The target is a putative isochorismatase from Planctomycetota.

Target sequence: MPAPLPRSPELMNADDTALLVVDVQERLAPAVRDPARLTWNCGRLLQGAAALGVPAAATEQYPEKLGPTVPELTEHLAGSAAAKLMFSCRECGDLLSGWQSDGRERVLLAGIETHVCIQQTALDLLAAGFRVYVAVDAVSSRREVDHQTALRRMESAGATLTTTEAALFEWCVEAGTAPFKAISALAKQAPPE

Starting nanobody (VHH) sequence: QVQLVESGGGVVQPGRSLRLSCAASGFTSSIFNMGWYRQAPGKQRELVARINLKDGRINYADSVKGRFTISRDNSKNTMYLQMNSLKPEDTAVYYCAANTKDADGKRETYWGQGTQVTVSS

This is the structural model for those sequences.
């Protein structure tokens, strides 16, 4: 059989991507648009990352005031969330530097708010030499205009917009594997109403 | 024994060029990434340039885009960094790094000892 064509460098791999879930906290998440869908998709990303060996971490903005990461997500995290006061996750330099040096050259962003912490993180990560992906159905803001404007700004700056399911299948690559069963199950879940 | 050996650092005036080399030897696992990092006094180590050896993809930090070029000679297991239009802000220790993955998926990161680059009038 002829060899397959080379895989596009635009596609993520589980080997070169890390997942960052930003500020999905008990006192922030209820205020954004579609909080159930946001939380559900962040959870699907965390579960898929665990199944496929993609390192994942969460951040918390000023958790003394804004509370911890929502419990629906903490059950899928291996360790404590990284606390920060900057809106940009660039404050989490040891985490990001470690991923970059370990060959995790891509970061998929999920969380809140699209136009604040997500946008500032995306722009800072791009400047640091990461390739940045944003799962558009796993980010949210309180207002749609802020969300949509931030997505356009991040894309204009060089971030790649994608979705939760697209990311999961890019990491998985092919059917017929043990991890594929886990990814397929996540894809078959009904969205919350 | 695994080694990454940098060379080519030195003291230069602003606007001048330097070329760094990194020779890799002793690796038993496949190298999938090689890159240059730098660390200035009191700052965190930062990526300068990286090349993915599986697909040839190159990434640069914005601070060096258009001035620095990473390249590799596969036959000699040597990576290069051409640094043009050097600025005082480029003053740092430059480190070569390699990422490996074995057949079982175990990952390792190796660092060279670093080479000093100083850009001053």
């Amino acid at each position: 059989m002829p060899a397959p064509l080379p895989r596009s460098p635009e596609l993520m791999n589980a080997d070169d991507t890390a997942l960052l879930v930003v500020d999905v906290q008990e006192r922030l998440a209820p205020a954004v648009r579609d909080p159930a869908r946001l939380t559900w998709n962040c959870g699907r990303l965390l579960q898929g990352a665990a199944a496929l060996g993609v390192p994942a971490a969460a951040t918390e903005q000023y958790p003394e005031k804004l509370g911890p990461t929502v419990p629906e997500l903490t059950e899928h995290l291996a360790g404590s969330a990284a606390a920060k006061l900057m809106f940009s996750c660039r404050e989490c330099g040891d985490l990001l530097s470690g991923w970059q040096s370990d060959g995790r050259e891509r970061v998929l962003l999920a969380g809140i708010e699209t136009h604040v912490c997500i946008q500032q993180t995306a722009l800072d990560l791009l400047a640091a030499g990461f390739r940045v992906y944003v799962a558009v159905d796993a980010v949210s803001s309180r207002r749609e205009v802020d969300h949509q404007t931030a997505l356009r700004r991040m894309e204009s700056a060089g971030a790649t917009l994608t979705t939760t399911e697209a990311a999961l299948f890019e990491w998985c690559v092919e059917a017929g594997t043990a991890p594929f069963k886990a990814i397929s199950a996540l894809a078959k879940q009904a969205p919350p109403e | 024994q695994v080694q990454l050996v940098e060379s080519g650092g030195g003291v230069v005036q602003p606007g001048r060029s330097l070329r760094l080399s990194c020779a890799a030897s002793g690796f038993t696992s496949s190298i999938f990434n090689m890159g240059w990092y730098r660390q200035a006094p009191g700052k965190q180590r930062e990526l300068v340039a990286r090349i993915n050896l599986k697909d040839g993809r190159i990434n640069y930090a914005d601070s060096v885009k258009g001035r620095f070029t990473i390249s590799r000679d596969n036959s000699k297991n040597t990576m290069y960094l051409q640094m043009n239009s050097l600025k005082p802000e480029d003053t740092a220790v430059y480190y070569c790094a390699a990422n490996t993955k074995d057949a079982d998926g175990k990952r390792e990161t190796y660092w060279g000892q670093g080479t000093q680059v100083t850009v001053s009038s």

All structures and binding effects described here come from computation, and none has been measured.

The first mutant carries Asp55→Met in the nanobody's CDR2 (numbering runs sequentially along each chain), and it scores far below the starting design. Asp55 only grazes the target's Pro9, yet with methionine there the nanobody cannot be placed reliably on the target. So slight a contact does not explain the drop. The starting design remains the current lead.

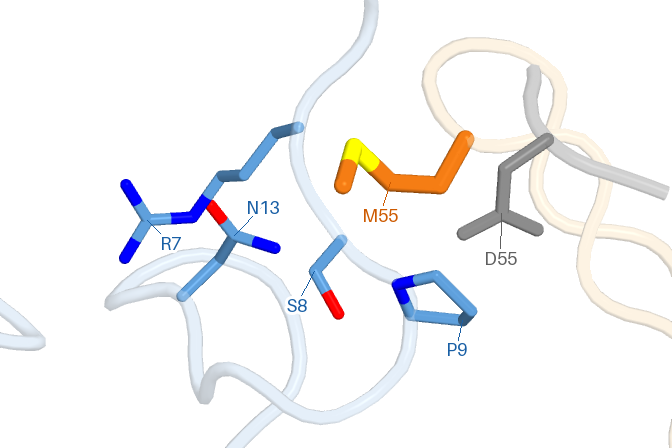
Asp55→Met is shown near target Arg7, Ser8, Pro9 and Asn13, with the old side chain gray, the new one orange and the target's residues blue. In every panel, a dashed line is a polar contact in that particular model; the text follows the consensus of the predictions, so the two can differ.

With Asn99→Arg in CDR3, computed binding goes down sharply. Asn99 hydrogen-bonds to the backbone of target Ser101 and rests against Asp102 beside it. The mutant has no dependable pose. Arginine could in principle pair with that aspartate, but it may be too long for a position so close to the target's backbone.

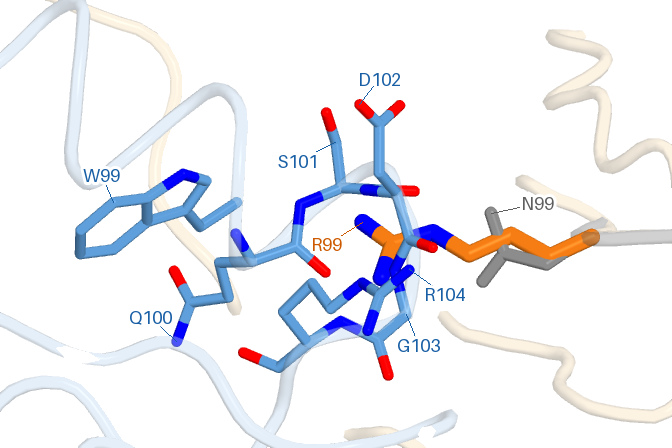
Asn99→Arg is overlaid on the current lead's pose, beside target Ser101, Asp102 and Gly103.

Combining Phe32→Met in CDR1 with Asn99→Ser is predicted to destabilize the complex greatly. Phe32 only brushes target Asp102 and Gly103, and the mutant's placement is too uncertain to show new contacts. Serine may be too short to keep asparagine's bond to the target backbone, although either change could be responsible.

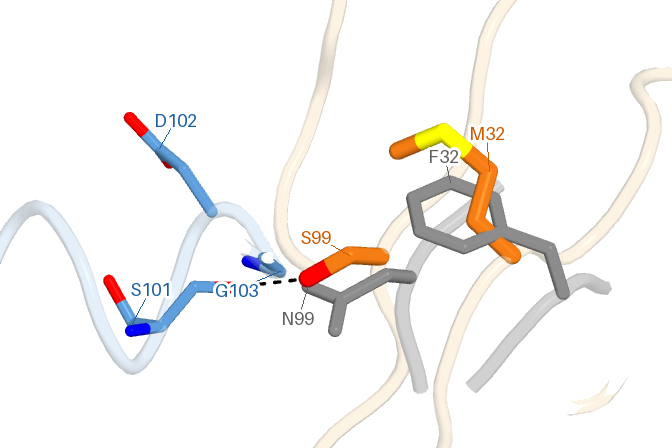
Asn99→Ser and Phe32→Met are shown with target Ser101, Asp102 and Gly103.

A mutant pairing Phe32→Gln with Arg57→Lys in CDR2 is far inferior to the current lead by the score. Arg57 forms a salt bridge with target Glu105 and lies against target Arg131, with the positive charge of target Arg106 also close. Lysine keeps the charge but lacks arginine's flat guanidinium group. No clear binding mode emerges, and the effects of the two changes cannot be separated.

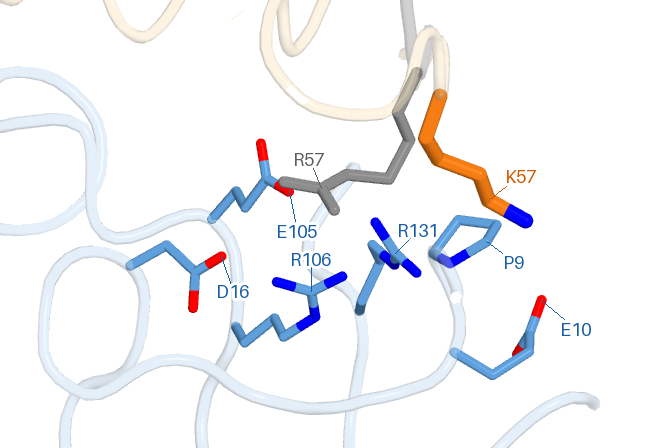
Arg57→Lys is shown among target Asp16, Glu105, Arg106 and Arg131.

With Asp55→Glu and the CDR3 change Thr109→Leu, the nanobody is predicted to bind much more weakly. Thr109 hydrogen-bonds to target Asp102 and to the backbone of target Ser101, which a leucine side chain cannot do. That is a plausible cost, but the modelled complex is unreliable, and the longer acid at position 55 may also contribute.

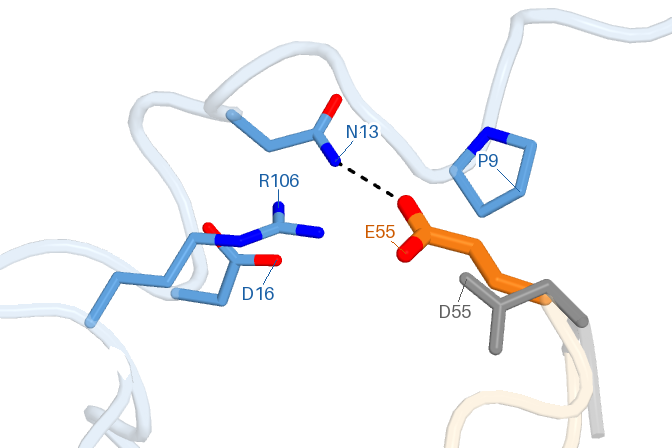
Asp55→Glu is shown near target Pro9, Asn13, Asp16 and Arg106.

Thr109→Ser, made alone, scores far below the current lead. Serine retains a hydroxyl that could bond to target Ser101 and Asp102, yet the mutant finds no convincing pose. Threonine's extra methyl group may help orient that hydroxyl or hold the local backbone in shape.

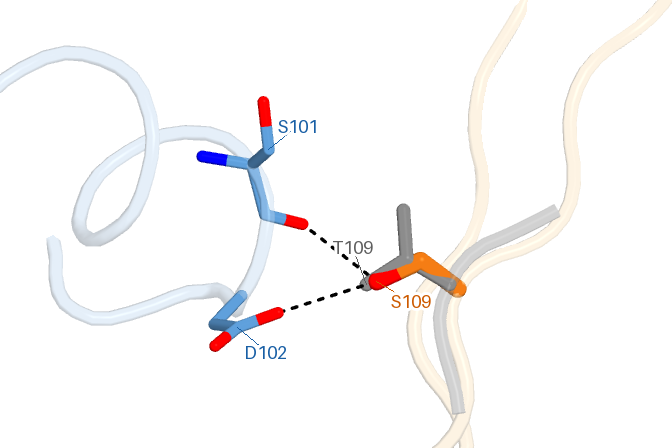
Thr109→Ser is shown beside target Ser101 and Asp102.

Lys101→Asn in CDR3 is predicted to destabilize the complex strongly. The lysine forms a salt bridge with target Asp15, which the shorter, neutral asparagine hardly reaches. The nanobody's Asn99 gains a hydrogen bond to the backbone of target Gly103, but this apparently cannot replace the charge pair.

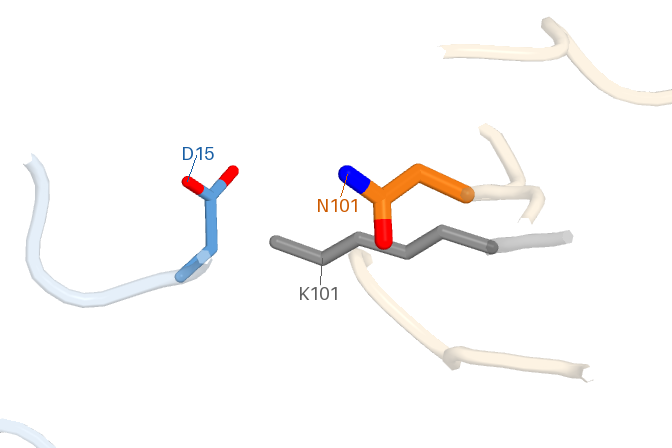
Lys101→Asn is shown with target Asp15.

For Asp55→Tyr, computed binding goes down steeply. A bulky ring replaces the small acid near target Pro9, and the nanobody's position becomes uncertain. As with methionine, lost charge or added bulk could matter, but the contacts do not settle it.

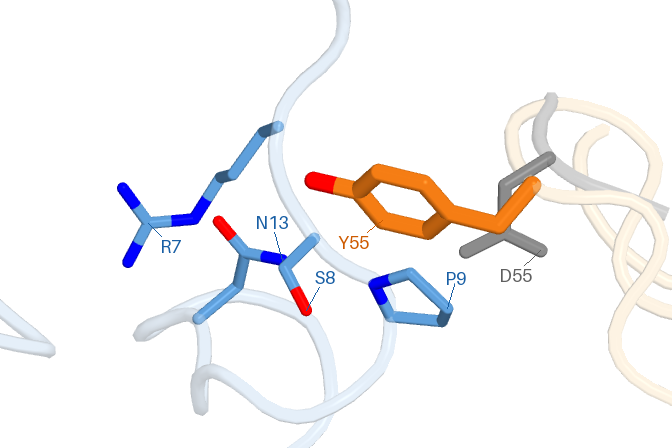
Asp55→Tyr is overlaid on the current lead's pose, near target Arg7, Ser8, Pro9 and Asn13.

The CDR3 mutant Arg107→Tyr is greatly inferior by the score. Arg107 hydrogen-bonds to the backbones of target Asp15 and Asp102, despite the like charge of target Arg104 nearby. The mutant yields no trustworthy pose. Arginine has several hydrogen-bond donors with which to bridge two target loops, and tyrosine probably cannot do the same.

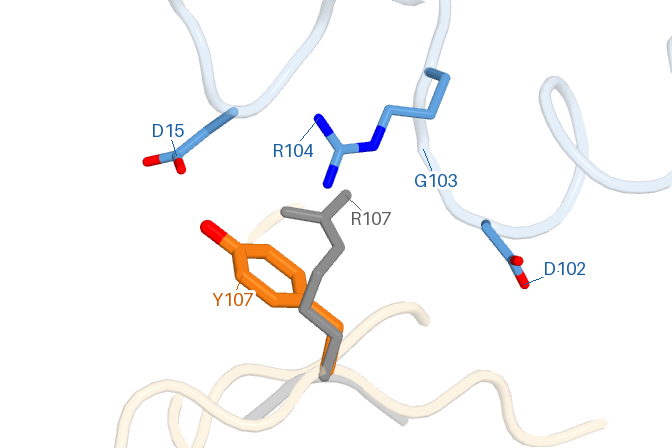
Arg107→Tyr is overlaid on the current lead's pose, with target Asp15, Asp102, Gly103 and Arg104.

A mutant with Arg57→Phe in CDR2 and Glu108→Asp in CDR3 is predicted to bind more tightly than the current lead. Phe57 gives up the salt bridge to target Glu105 but still lies against target Arg131, and it brings no positive charge near that residue or target Arg106. An aromatic face is a good partner for a guanidinium group, so the change may keep the packing while relieving repulsion.

Nearby, the nanobody's Asn52 gains a hydrogen bond to target Glu105, and its Asp55 gains a salt bridge to target Arg131. Its Asn99 shifts from resting on target Asp102 to Gly103. Position 108 makes no lasting target contact with either acid, so the contacts point toward position 57, but neither change is tested alone. Both are carried forward in the current lead.

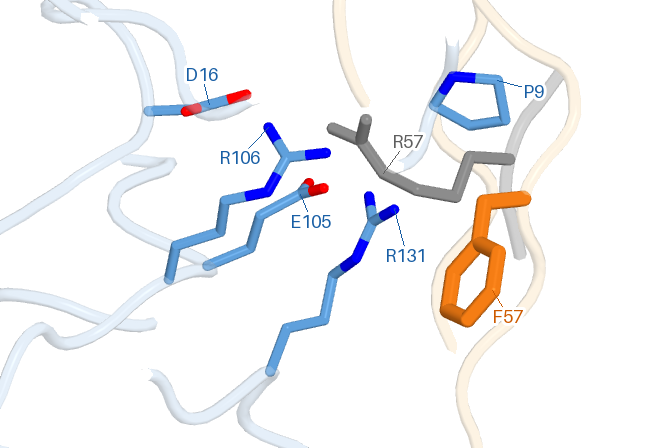
Arg57→Phe is shown among target Pro9, Asp16, Glu105, Arg106 and Arg131.

On this background, Arg107→Val sends computed binding far down. Valine makes only glancing contact with target Asp102, and the hydrogen bonds to the target backbone are gone. Together with the tyrosine result, this suggests that the position needs arginine's reach and donors more than it needs relief from target Arg104.

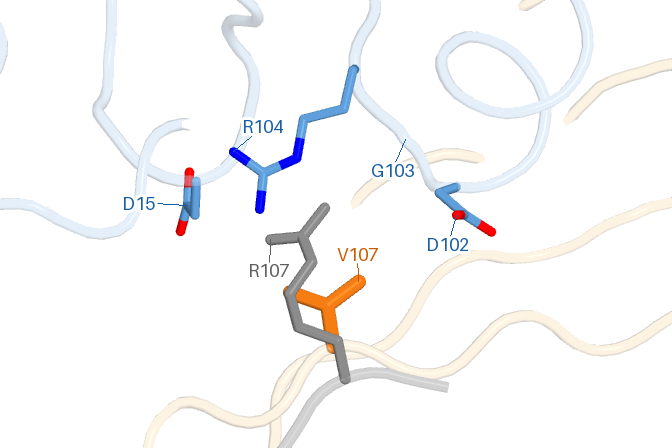
Arg107→Val is shown with target Asp15, Asp102, Gly103 and Arg104.

Asn33→Gly in CDR1 scores above the current lead. Asn33 hydrogen-bonds to target Glu105, whereas glycine has no persistent contact with the target. Elsewhere, the nanobody's Lys54 gains a salt bridge to target Asp15, and its Thr109 recovers the hydrogen bond to target Asp102 seen in the starting design. Some packing is lost, between nanobody Asn99 and target Gly103 and between nanobody Lys101 and target Asp15. Removing the side chain may give the neighboring loops room to settle into better polar pairings. Gly33 joins Phe57 and Asp108 in the current lead.

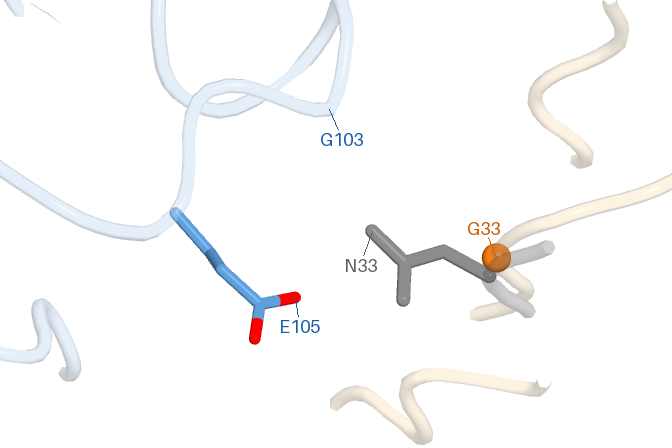
Asn33→Gly is shown near target Gly103 and Glu105.

With Asn52→His in CDR2, the nanobody is predicted to bind far more weakly. Asn52 hydrogen-bonds to target Asp16 and Glu105 and nestles against the latter, while histidine scarcely meets that glutamate. The nanobody's Lys54 also loses its salt bridge to target Asp15, and its Asp55 loses both target Pro9 and Arg131. The larger ring seems to displace this whole stretch of CDR2.

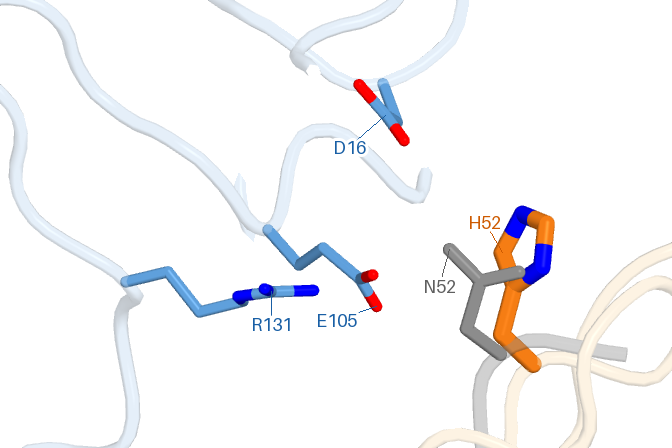
Asn52→His is shown with target Asp16, Glu105 and Arg131.

Asp55→Tyr together with the reversion Phe57→Arg scores far below the current lead. In that lead, Asp55 sits against target Pro9 and forms salt bridges with target Arg106 and Arg131. Tyrosine merely leans on target Asn13. The restored Arg57 pairs with target Asp16 and Glu105 and lies against target Pro9 and Arg106, again close to a like charge. Meanwhile, the nanobody's Asn52 lets go of target Glu105, and its Thr109 loses the bond to target Asp102. The new salt bridges apparently do not repay these losses, though the cost cannot be assigned to either change.

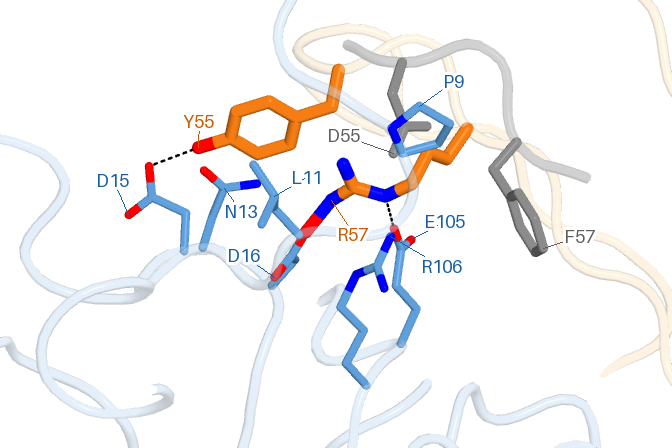
Phe57→Arg and Asp55→Tyr are shown near target Pro9, Asn13, Asp16, Glu105 and Arg106.

Asn99→Glu is predicted to destabilize the complex severely. Asn99 hydrogen-bonds to the backbone of target Ser101, and with glutamate no reliable arrangement is found. A carboxylate cannot donate a hydrogen bond and may be repelled by target Asp102. Since the mutants carrying arginine or serine here also score poorly, a neutral amide of this length seems to fit best.

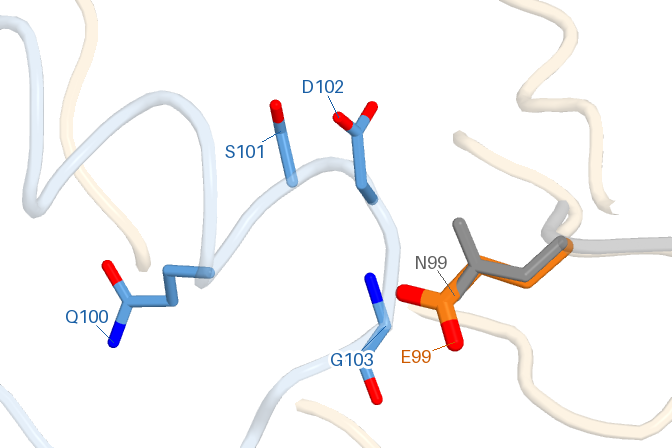
Asn99→Glu is overlaid on the current lead's pose, beside target Gln100, Ser101, Asp102 and Gly103.

The best design overall carries Asn33→Gly, Arg57→Phe and Glu108→Asp. It scores far above the starting nanobody, and its interface is predicted with confidence.

Final sequence: QVQLVESGGGVVQPGRSLRLSCAASGFTSSIFGMGWYRQAPGKQRELVARINLKDGFINYADSVKGRFTISRDNSKNTMYLQMNSLKPEDTAVYYCAANTKDADGKRDTYWGQGTQVTVSS

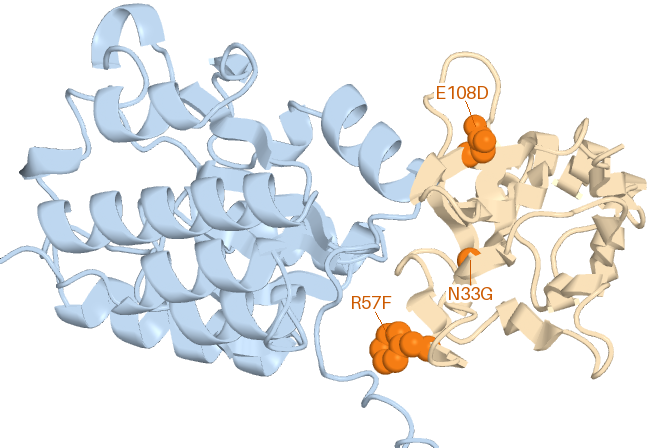
The final complex is shown with the target pale blue, the nanobody pale orange and the side chains that differ from the start as orange spheres.

The predictions favor a binder that matches this target's mixed charges locally. In CDR2, that means Arg50 and a compact Asn52 at target Glu105, Lys54 at target Asp15, and a small acid at position 55 facing target Arg106 and Arg131. An uncharged aromatic at position 57 appears to suit target Arg131, although it is only tested alongside Asp108. In CDR1, glycine is preferred to asparagine at position 33.

In CDR3, the predictions favor precisely sized polar side chains: Asn99 for the backbone of target Ser101, Lys101 for target Asp15, Arg107 for the backbones of target Asp15 and Asp102, and Thr109 for target Asp102. The nanobody's Tyr37, Gln44, Leu47, Asn59, Asp62 and Trp111 complete the modelled interface around target Asp94, Gln100, Ser101, Ala127 and Gly129, but their preferences are untested. The changes to avoid are added bulk at positions 52 and 55, loss of the long basic side chains at 101 and 107, and replacement of Asn99 or Thr109, even by a residue as similar as serine is to threonine.